Student: What is the target, and where does the binder sit?

Tutor: It is a Burkholderiales protein containing a transcription elongation factor GreA/GreB C-terminal domain. The site combines proline-rich loops, helical segments and strands bearing polar side chains. Everything said here about structure and binding comes from computation rather than experiment.

Student: The target sequence is: MNKQASLDRVFSELDHARLFKLSDAHVAPDGSLPPLFDLLDEGGVIPPRQIPPDVVTMHSRVLVTDEQGEQREITLCYPHEADLAAGKYSVLSPIGTALLGMRARSSTQYRTPNGKTVLLRIDAIRFQPEAWGNYLL

The starting minibinder, 89 residues long, is: MSVDEEIVEKFRKFAEKYGNKLSSSFLDDIYDQIFYYIKFAMGFSEEEVYKIADKMYEEYKDEISSPEGYAKFLLKILEEALEIKKRRR

Co-folded model of the target and the binder:
Amino acid sequence: MNKQASLDRVFSELDHARLFKLSDAHVAPDGSLPPLFDLLDEGGVIPPRQIPPDVVTMHSRVLVTDEQGEQREITLCYPHEADLAAGKYSVLSPIGTALLGMRARSSTQYRTPNGKTVLLRIDAIRFQPEAWGNYLL
Amino acid sequence: MSVDEEIVEKFRKFAEKYGNKLSSSFLDDIYDQIFYYIKFAMGFSEEEVYKIADKMYEEYKDEISSPEGYAKFLLKILEEALEIKKRRR
């Protein structure tokens, strides 16, 4: 059983509002919703000034390790900000959705388009806008 | 240049310069990012994205065994989707 099946994801009120609107605005032509849509109802929502510094928020830079032991840095971003070479990944993707609202020093998983389940360890949050006083980013 | 065009161009330059240095784990992750970007940001159905990916796979399958070839394959998926989106206007 995935420990995260009882997830205590935490979203800032600002991220929650923006991402709910974003998910609703990005319905695919086949009627499918981004995976993020369902997850936004499953977590706690708190004011940005109260977000713990170990929670992954929008524009957080996160250090992760995969099952092969490969470590990399991922920045969560909105779709228009994506820069695959710079590790700026859209929150609408499975990995971005899997990270949002999770805590550092925890694990998460996501399914790829090919049906593969990928396990990730969240090693650290290298940057969280809220921890640096930017509650509006 | 559109946001989509900028994203494609940035990846093109990166893949051409550094494609042979990318791990398989990173390349798989890029595939996931490209898939969902095309579906939800560019506005394709899942079936359409798979068709594009299958087409590019058939064209580049002899190259995919190397990291550089895999990166090129991923670039072509993104480029093909952009081209199709441009024609739909």

How do they meet?

Tutor: The binder's first helix lies along target H80 to A85. Its second helix runs from target E70 and R72, past Y89, S93 and P113, to the loop spanning H26 to P35.

Student: What happens with Q33F, in the binder's second helix?

Tutor: It is predicted to be neutral, so the starting design remains the current lead. Glutamine rests against target L84 and Y89 and hydrogen bonds to S93 and the S90 backbone. Phenylalanine cannot make those bonds and lies against target A82 and L84. Nonpolar contact may roughly repay the lost polar interactions.

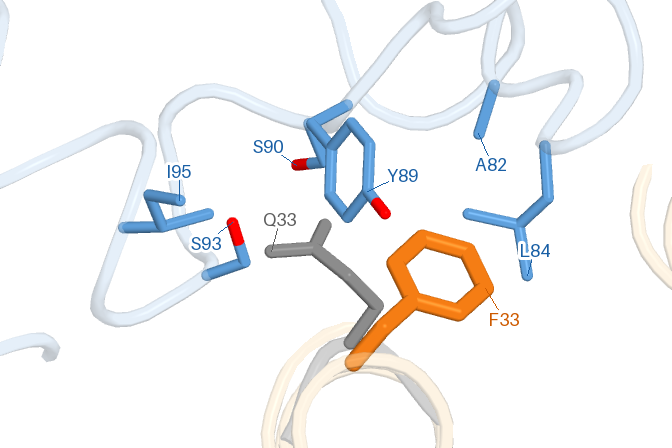
Binder Q33F near target L84, Y89 and S93, with the old side chain gray, the new one orange and target residues blue. These views use one predicted model apiece and draw its polar contacts as dashes; the text goes by what most predictions agree on, which may be fewer bonds.

Student: And Q33D together with the loop mutation S23N?

Tutor: That design ranks worse. Binder S23 hydrogen bonds to target E70 in the current lead, and aspartate may be too short to reach the partners of Q33. The variant cannot be placed reliably, however, and neither mutation can be blamed alone.

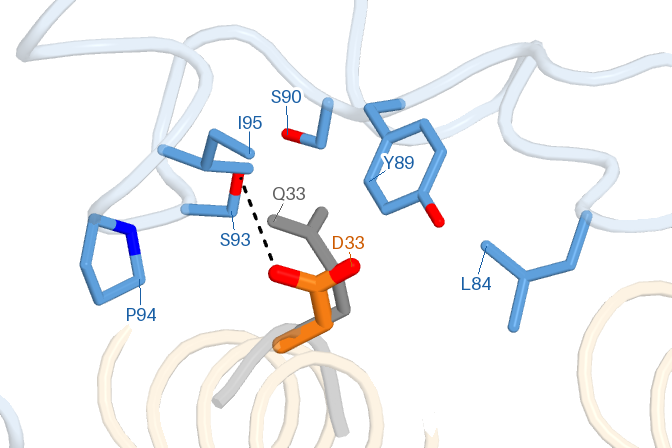
Binder Q33D beside target Y89, S90 and S93.

Student: What about F26R, early in the second helix?

Tutor: It is predicted to be beneficial and gives the new current lead. Phenylalanine only grazes target E70, R72, L84 and Y89, and arginine is similarly peripheral, so the contacts do not explain the gain. A flexible, charged side chain may simply suit this polar edge near target E70.

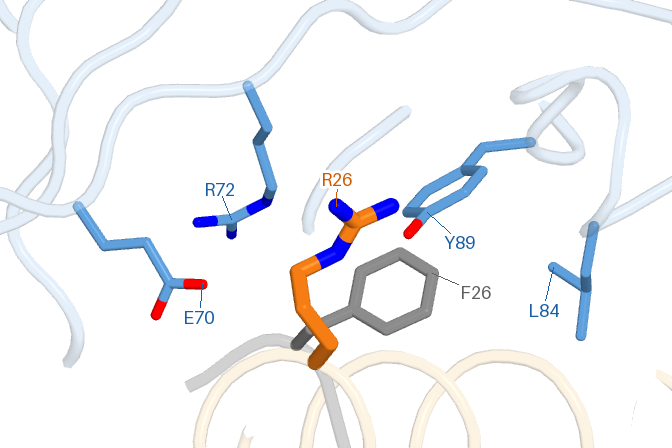
Binder F26R with target E70, R72, L84 and Y89.

Student: How do K10G and F14V fare in the first helix?

Tutor: They rank far worse, with no dependable placement. In the current lead, binder K10 touches target D83 and binder F14 meets target A85. Both replacements shorten the reach, and both favor a helix less, so either packing or helix stability could suffer.

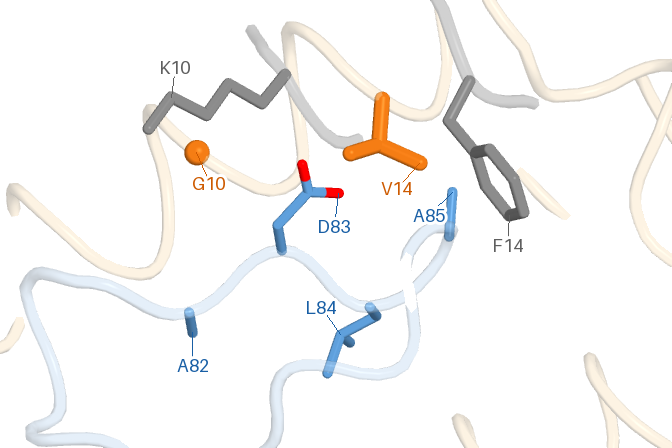
Binder K10G and F14V near target D83, L84 and A85.

Student: What do Y37W and F40L do, later in the second helix?

Tutor: The pair is predicted to be deleterious. Binder F40 nestles among target H26, A28, L33, P34 and P35, whereas leucine contacts L92 instead. Binder Y37 rests on target P79, which tryptophan only brushes. Losing the ring's broad contact with the loop is a plausible cause, though the mutations are not separated.

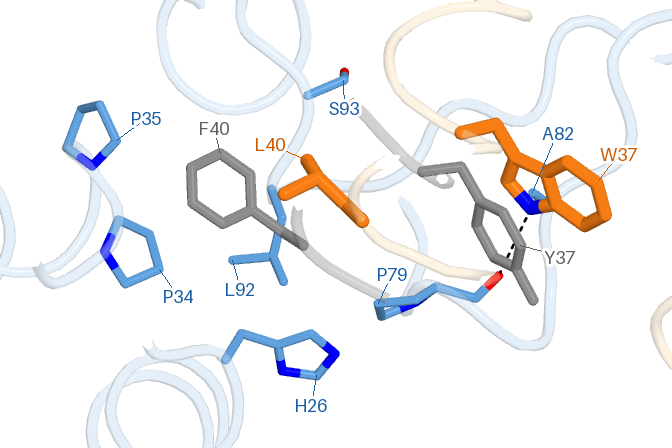
Binder Y37W and F40L among target H26, P34, P35, P79 and L92.

Student: And Y36W alone?

Tutor: It ranks worse. The tyrosine, in the second helix, lies against target S93, P94 and P113. Tryptophan keeps the first two but loses P113, and binder Q33 loses its hydrogen bond to the target S90 backbone. The larger ring seems to fit awkwardly and disturb its neighbor.

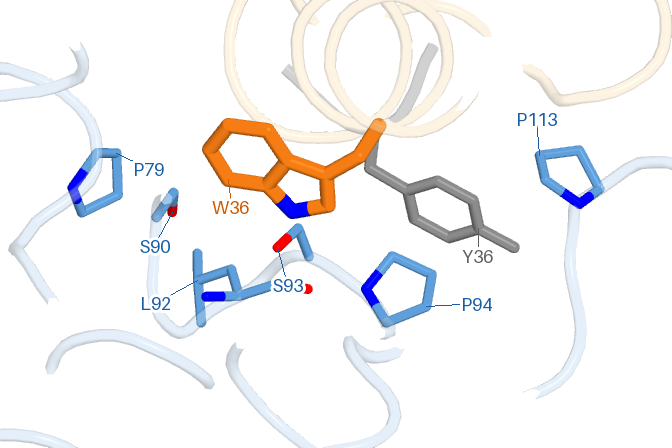
Binder Y36W with target S90, S93, P94 and P113.

Student: What about F35L, next door?

Tutor: It is predicted to be strongly deleterious. Binder F35 sits against target P113, and with leucine the complex has no trustworthy arrangement. Aromatic faces pair well with proline rings, which may be why such a small contact matters so much.

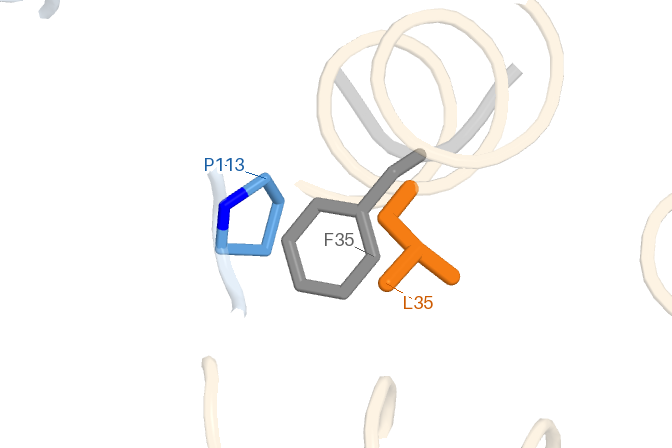
Binder F35L beside target P113.

Student: How does F40Y do with S45Y, in the loop after that helix?

Tutor: This design ranks worse. Binder Y40 keeps the same target partners as phenylalanine, and Y45 reaches target P29 as well as D30. However, hydrogen bonds disappear between binder K39 and target S32, and between the binder E46 backbone and target D30. The added bulk may shift how the binder meets this loop.

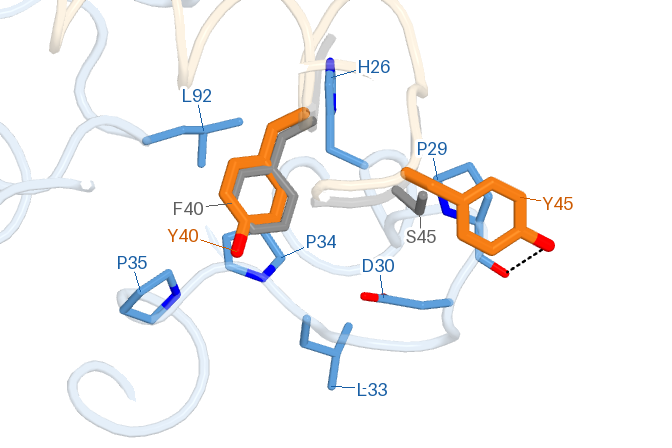
Binder F40Y and S45Y along target H26, P29, D30 and P35.

Student: What does I7E do in the first helix?

Tutor: It ranks far worse, and its position on the target becomes uncertain. Isoleucine offers a nonpolar surface to target H80. A carboxylate there probably pays a price for shedding water, and it might also unsettle the binder's own packing.

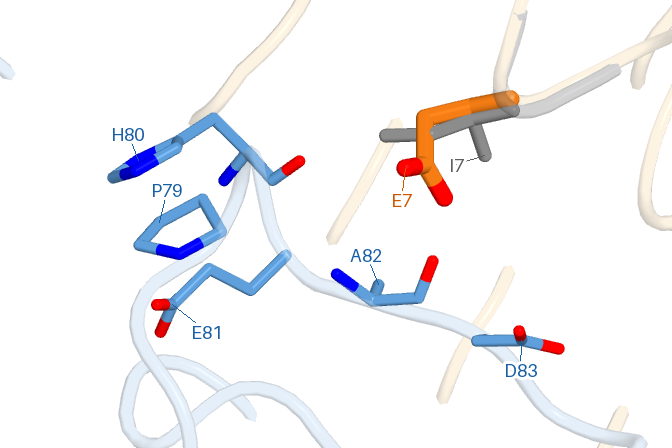
Binder I7E, overlaid on the earlier design's pose, near target H80, E81 and A82.

Student: And Y36M?

Tutor: That is predicted to be deleterious. Methionine touches target P35 and P94 but gives up S93 and P113. Binder K39 gains a salt bridge to target D30, while binder Y31 and Q33 lose their packing with target P113 and L84, respectively. Taken with Y36W, this suggests that tyrosine's particular shape matters more than hydrophobic bulk.

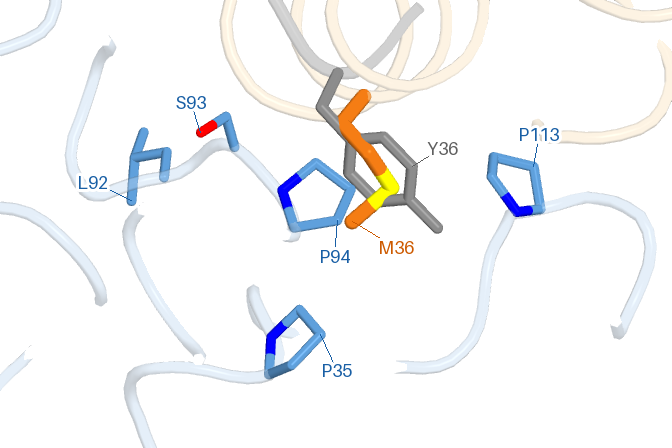
Binder Y36M among target P35, S93, P94 and P113.

Student: What comes of Q33E with S45D?

Tutor: The design ranks far worse and yields no reliable complex. Binder S45 lies against target D30, so aspartate there could bring like charges together. Glutamate keeps glutamine's length but loses its hydrogen bond donor. This pair alone cannot show which change matters.

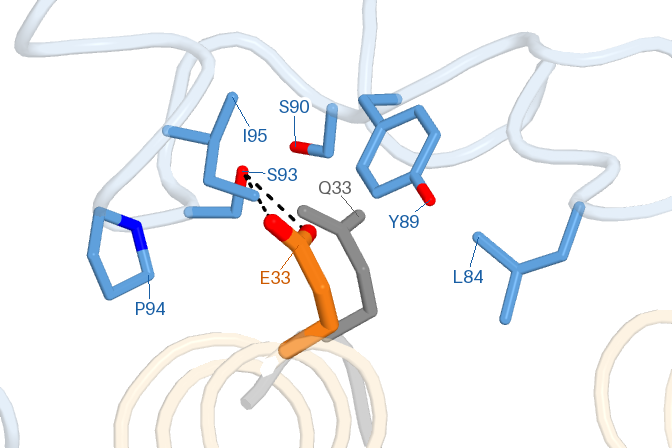
Binder Q33E near target L84, Y89, S90 and S93.

Student: How about R26V, K39R and F40G together?

Tutor: They are predicted to be strongly deleterious, and the new contacts are too uncertain to read. Glycine removes the ring that meets the target's H26 to P35 loop. The design also drops R26 and alters K39, which bonds to target S32, so the lost ring is only one suspect.

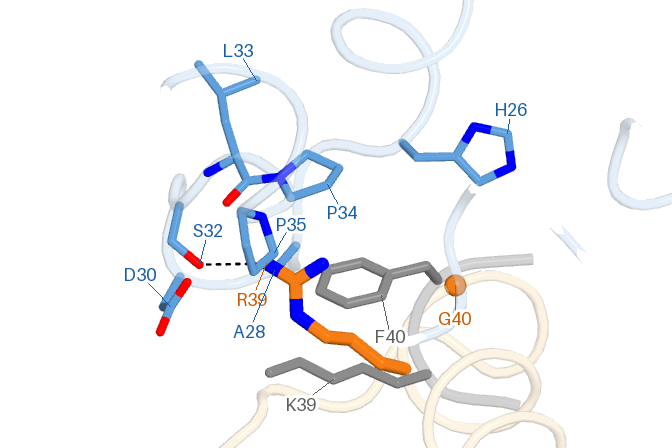
Binder K39R and F40G with target H26, A28, S32 and P35.

Student: What about K39G and A41V, at the end of the second helix?

Tutor: That design ranks far better and becomes the current lead. Lysine's contact with target A28 and bond to S32 vanish, leaving glycine just brushing P29. Alanine only skims target H26 and P79, and valine makes no persistent contact. Farther away, binder S25 settles against target E70 and R72, and binder R26 bonds to the target E73 backbone, while hydrogen bonds to target D66 and E70 are lost. Removing the long lysine may let the helix reseat, but the contacts do not clearly explain so large a gain, and neither mutation is isolated.

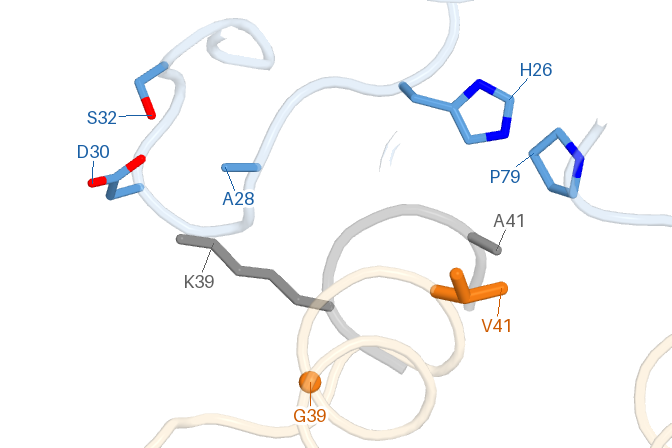
Binder K39G and A41V near target H26, A28, S32 and P79.

Student: What happens with F14H, D29P and I30L?

Tutor: The combination ranks far worse, without a credible placement. Binder D29 forms a salt bridge with target R72 and touches Y89, while binder F14 and I30 meet target A85 and L84. Proline removes that charge and tends to break helices, making it a likely, though unproven, cause.

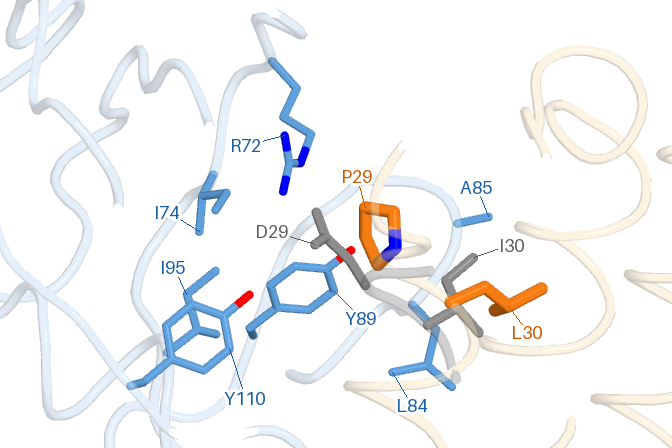
Binder D29P and I30L, overlaid on the earlier design's pose, with target R72, L84 and Y89.

Student: And I30A, Q33E and S45T?

Tutor: Together they are predicted to be beneficial, and this becomes the current lead. Alanine largely withdraws from target L84, while binder F11 and F14 gain contact with it and binder Y18 reaches target A85. The smaller residue may let the first helix close in. Binder E33 keeps glutamine's partners and restores a modelled bond to the target S90 backbone. Binder T45 touches target P29, where serine had no stable partner, although the recent gains at binder S25 and R26 are lost. Glutamate is thus acceptable at 33 here, hinting that the earlier Q33E design suffers from S45D or from its different surroundings.

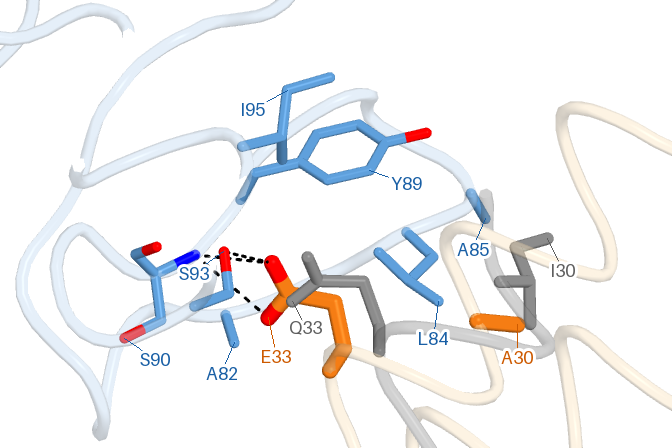
Binder I30A and Q33E among target L84, A85, Y89, S90 and S93.

Student: What does F35I do?

Tutor: It ranks worse, so F35 stays. Isoleucine still touches target P113, but binder Y37 loses target P79 and binder F40 loses target H26. As with leucine, an aliphatic side chain appears to be a poor substitute for the ring, which may help position the rest of the helix.

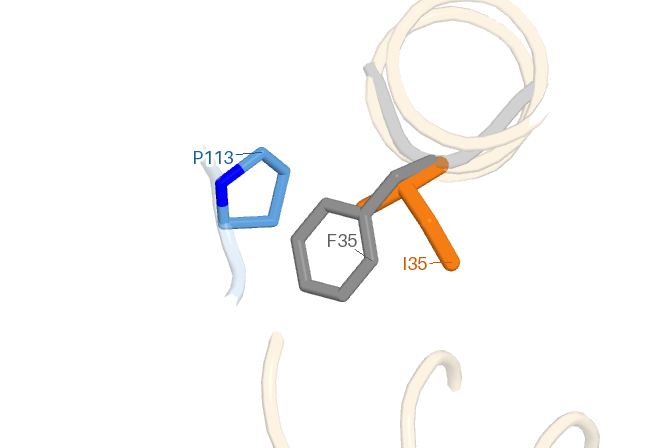
Binder F35I beside target P113.

Student: Which design is best overall?

Tutor: The one carrying F26R, I30A, Q33E, K39G, A41V and S45T. It ranks far better than the start, and its interface is predicted with confidence. Its sequence is: MSVDEEIVEKFRKFAEKYGNKLSSSRLDDAYDEIFYYIGFVMGFTEEEVYKIADKMYEEYKDEISSPEGYAKFLLKILEEALEIKKRRR

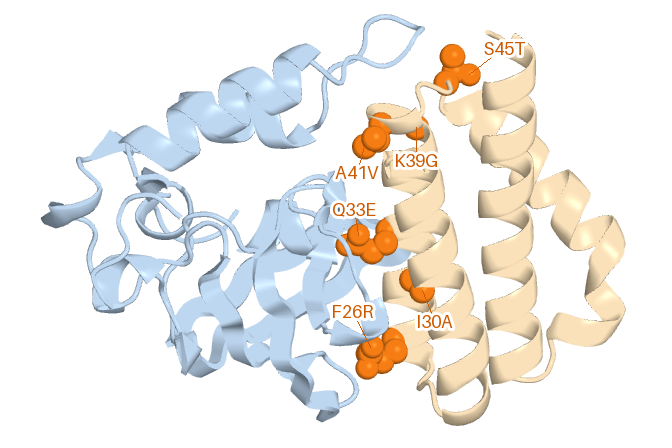
The whole final complex, with the target pale blue, the binder pale orange and side chains that differ from the start as orange spheres.

Student: So what does this target want from a binder?

Tutor: The predictions favor a helix that presents aromatic rings to the target's prolines: binder F35 against P113, Y36 against P94 and P113, and F40 against the loop containing P34 and P35. Single mutations support F35 and Y36, while the case for F40 rests on combined changes. On the first helix, the favored side chains are nonpolar or aromatic, with I7 at target H80 and F11, F14 and Y18 around target L84 and A85.

The favored polar contacts join binder D29 to target R72 and Y89, and glutamate or glutamine at binder 33 to target S90 and S93, although phenylalanine is tolerated there. Arginine suits binder 26, and small residues at 30 and 39 rank well alongside their accompanying mutations. On the binder, the predictions argue against negative charge at 7, aliphatic replacements at 35, and tryptophan or methionine at 36. Less directly, they also disfavor shrinking F40, proline within the second helix, and an acid facing target D30.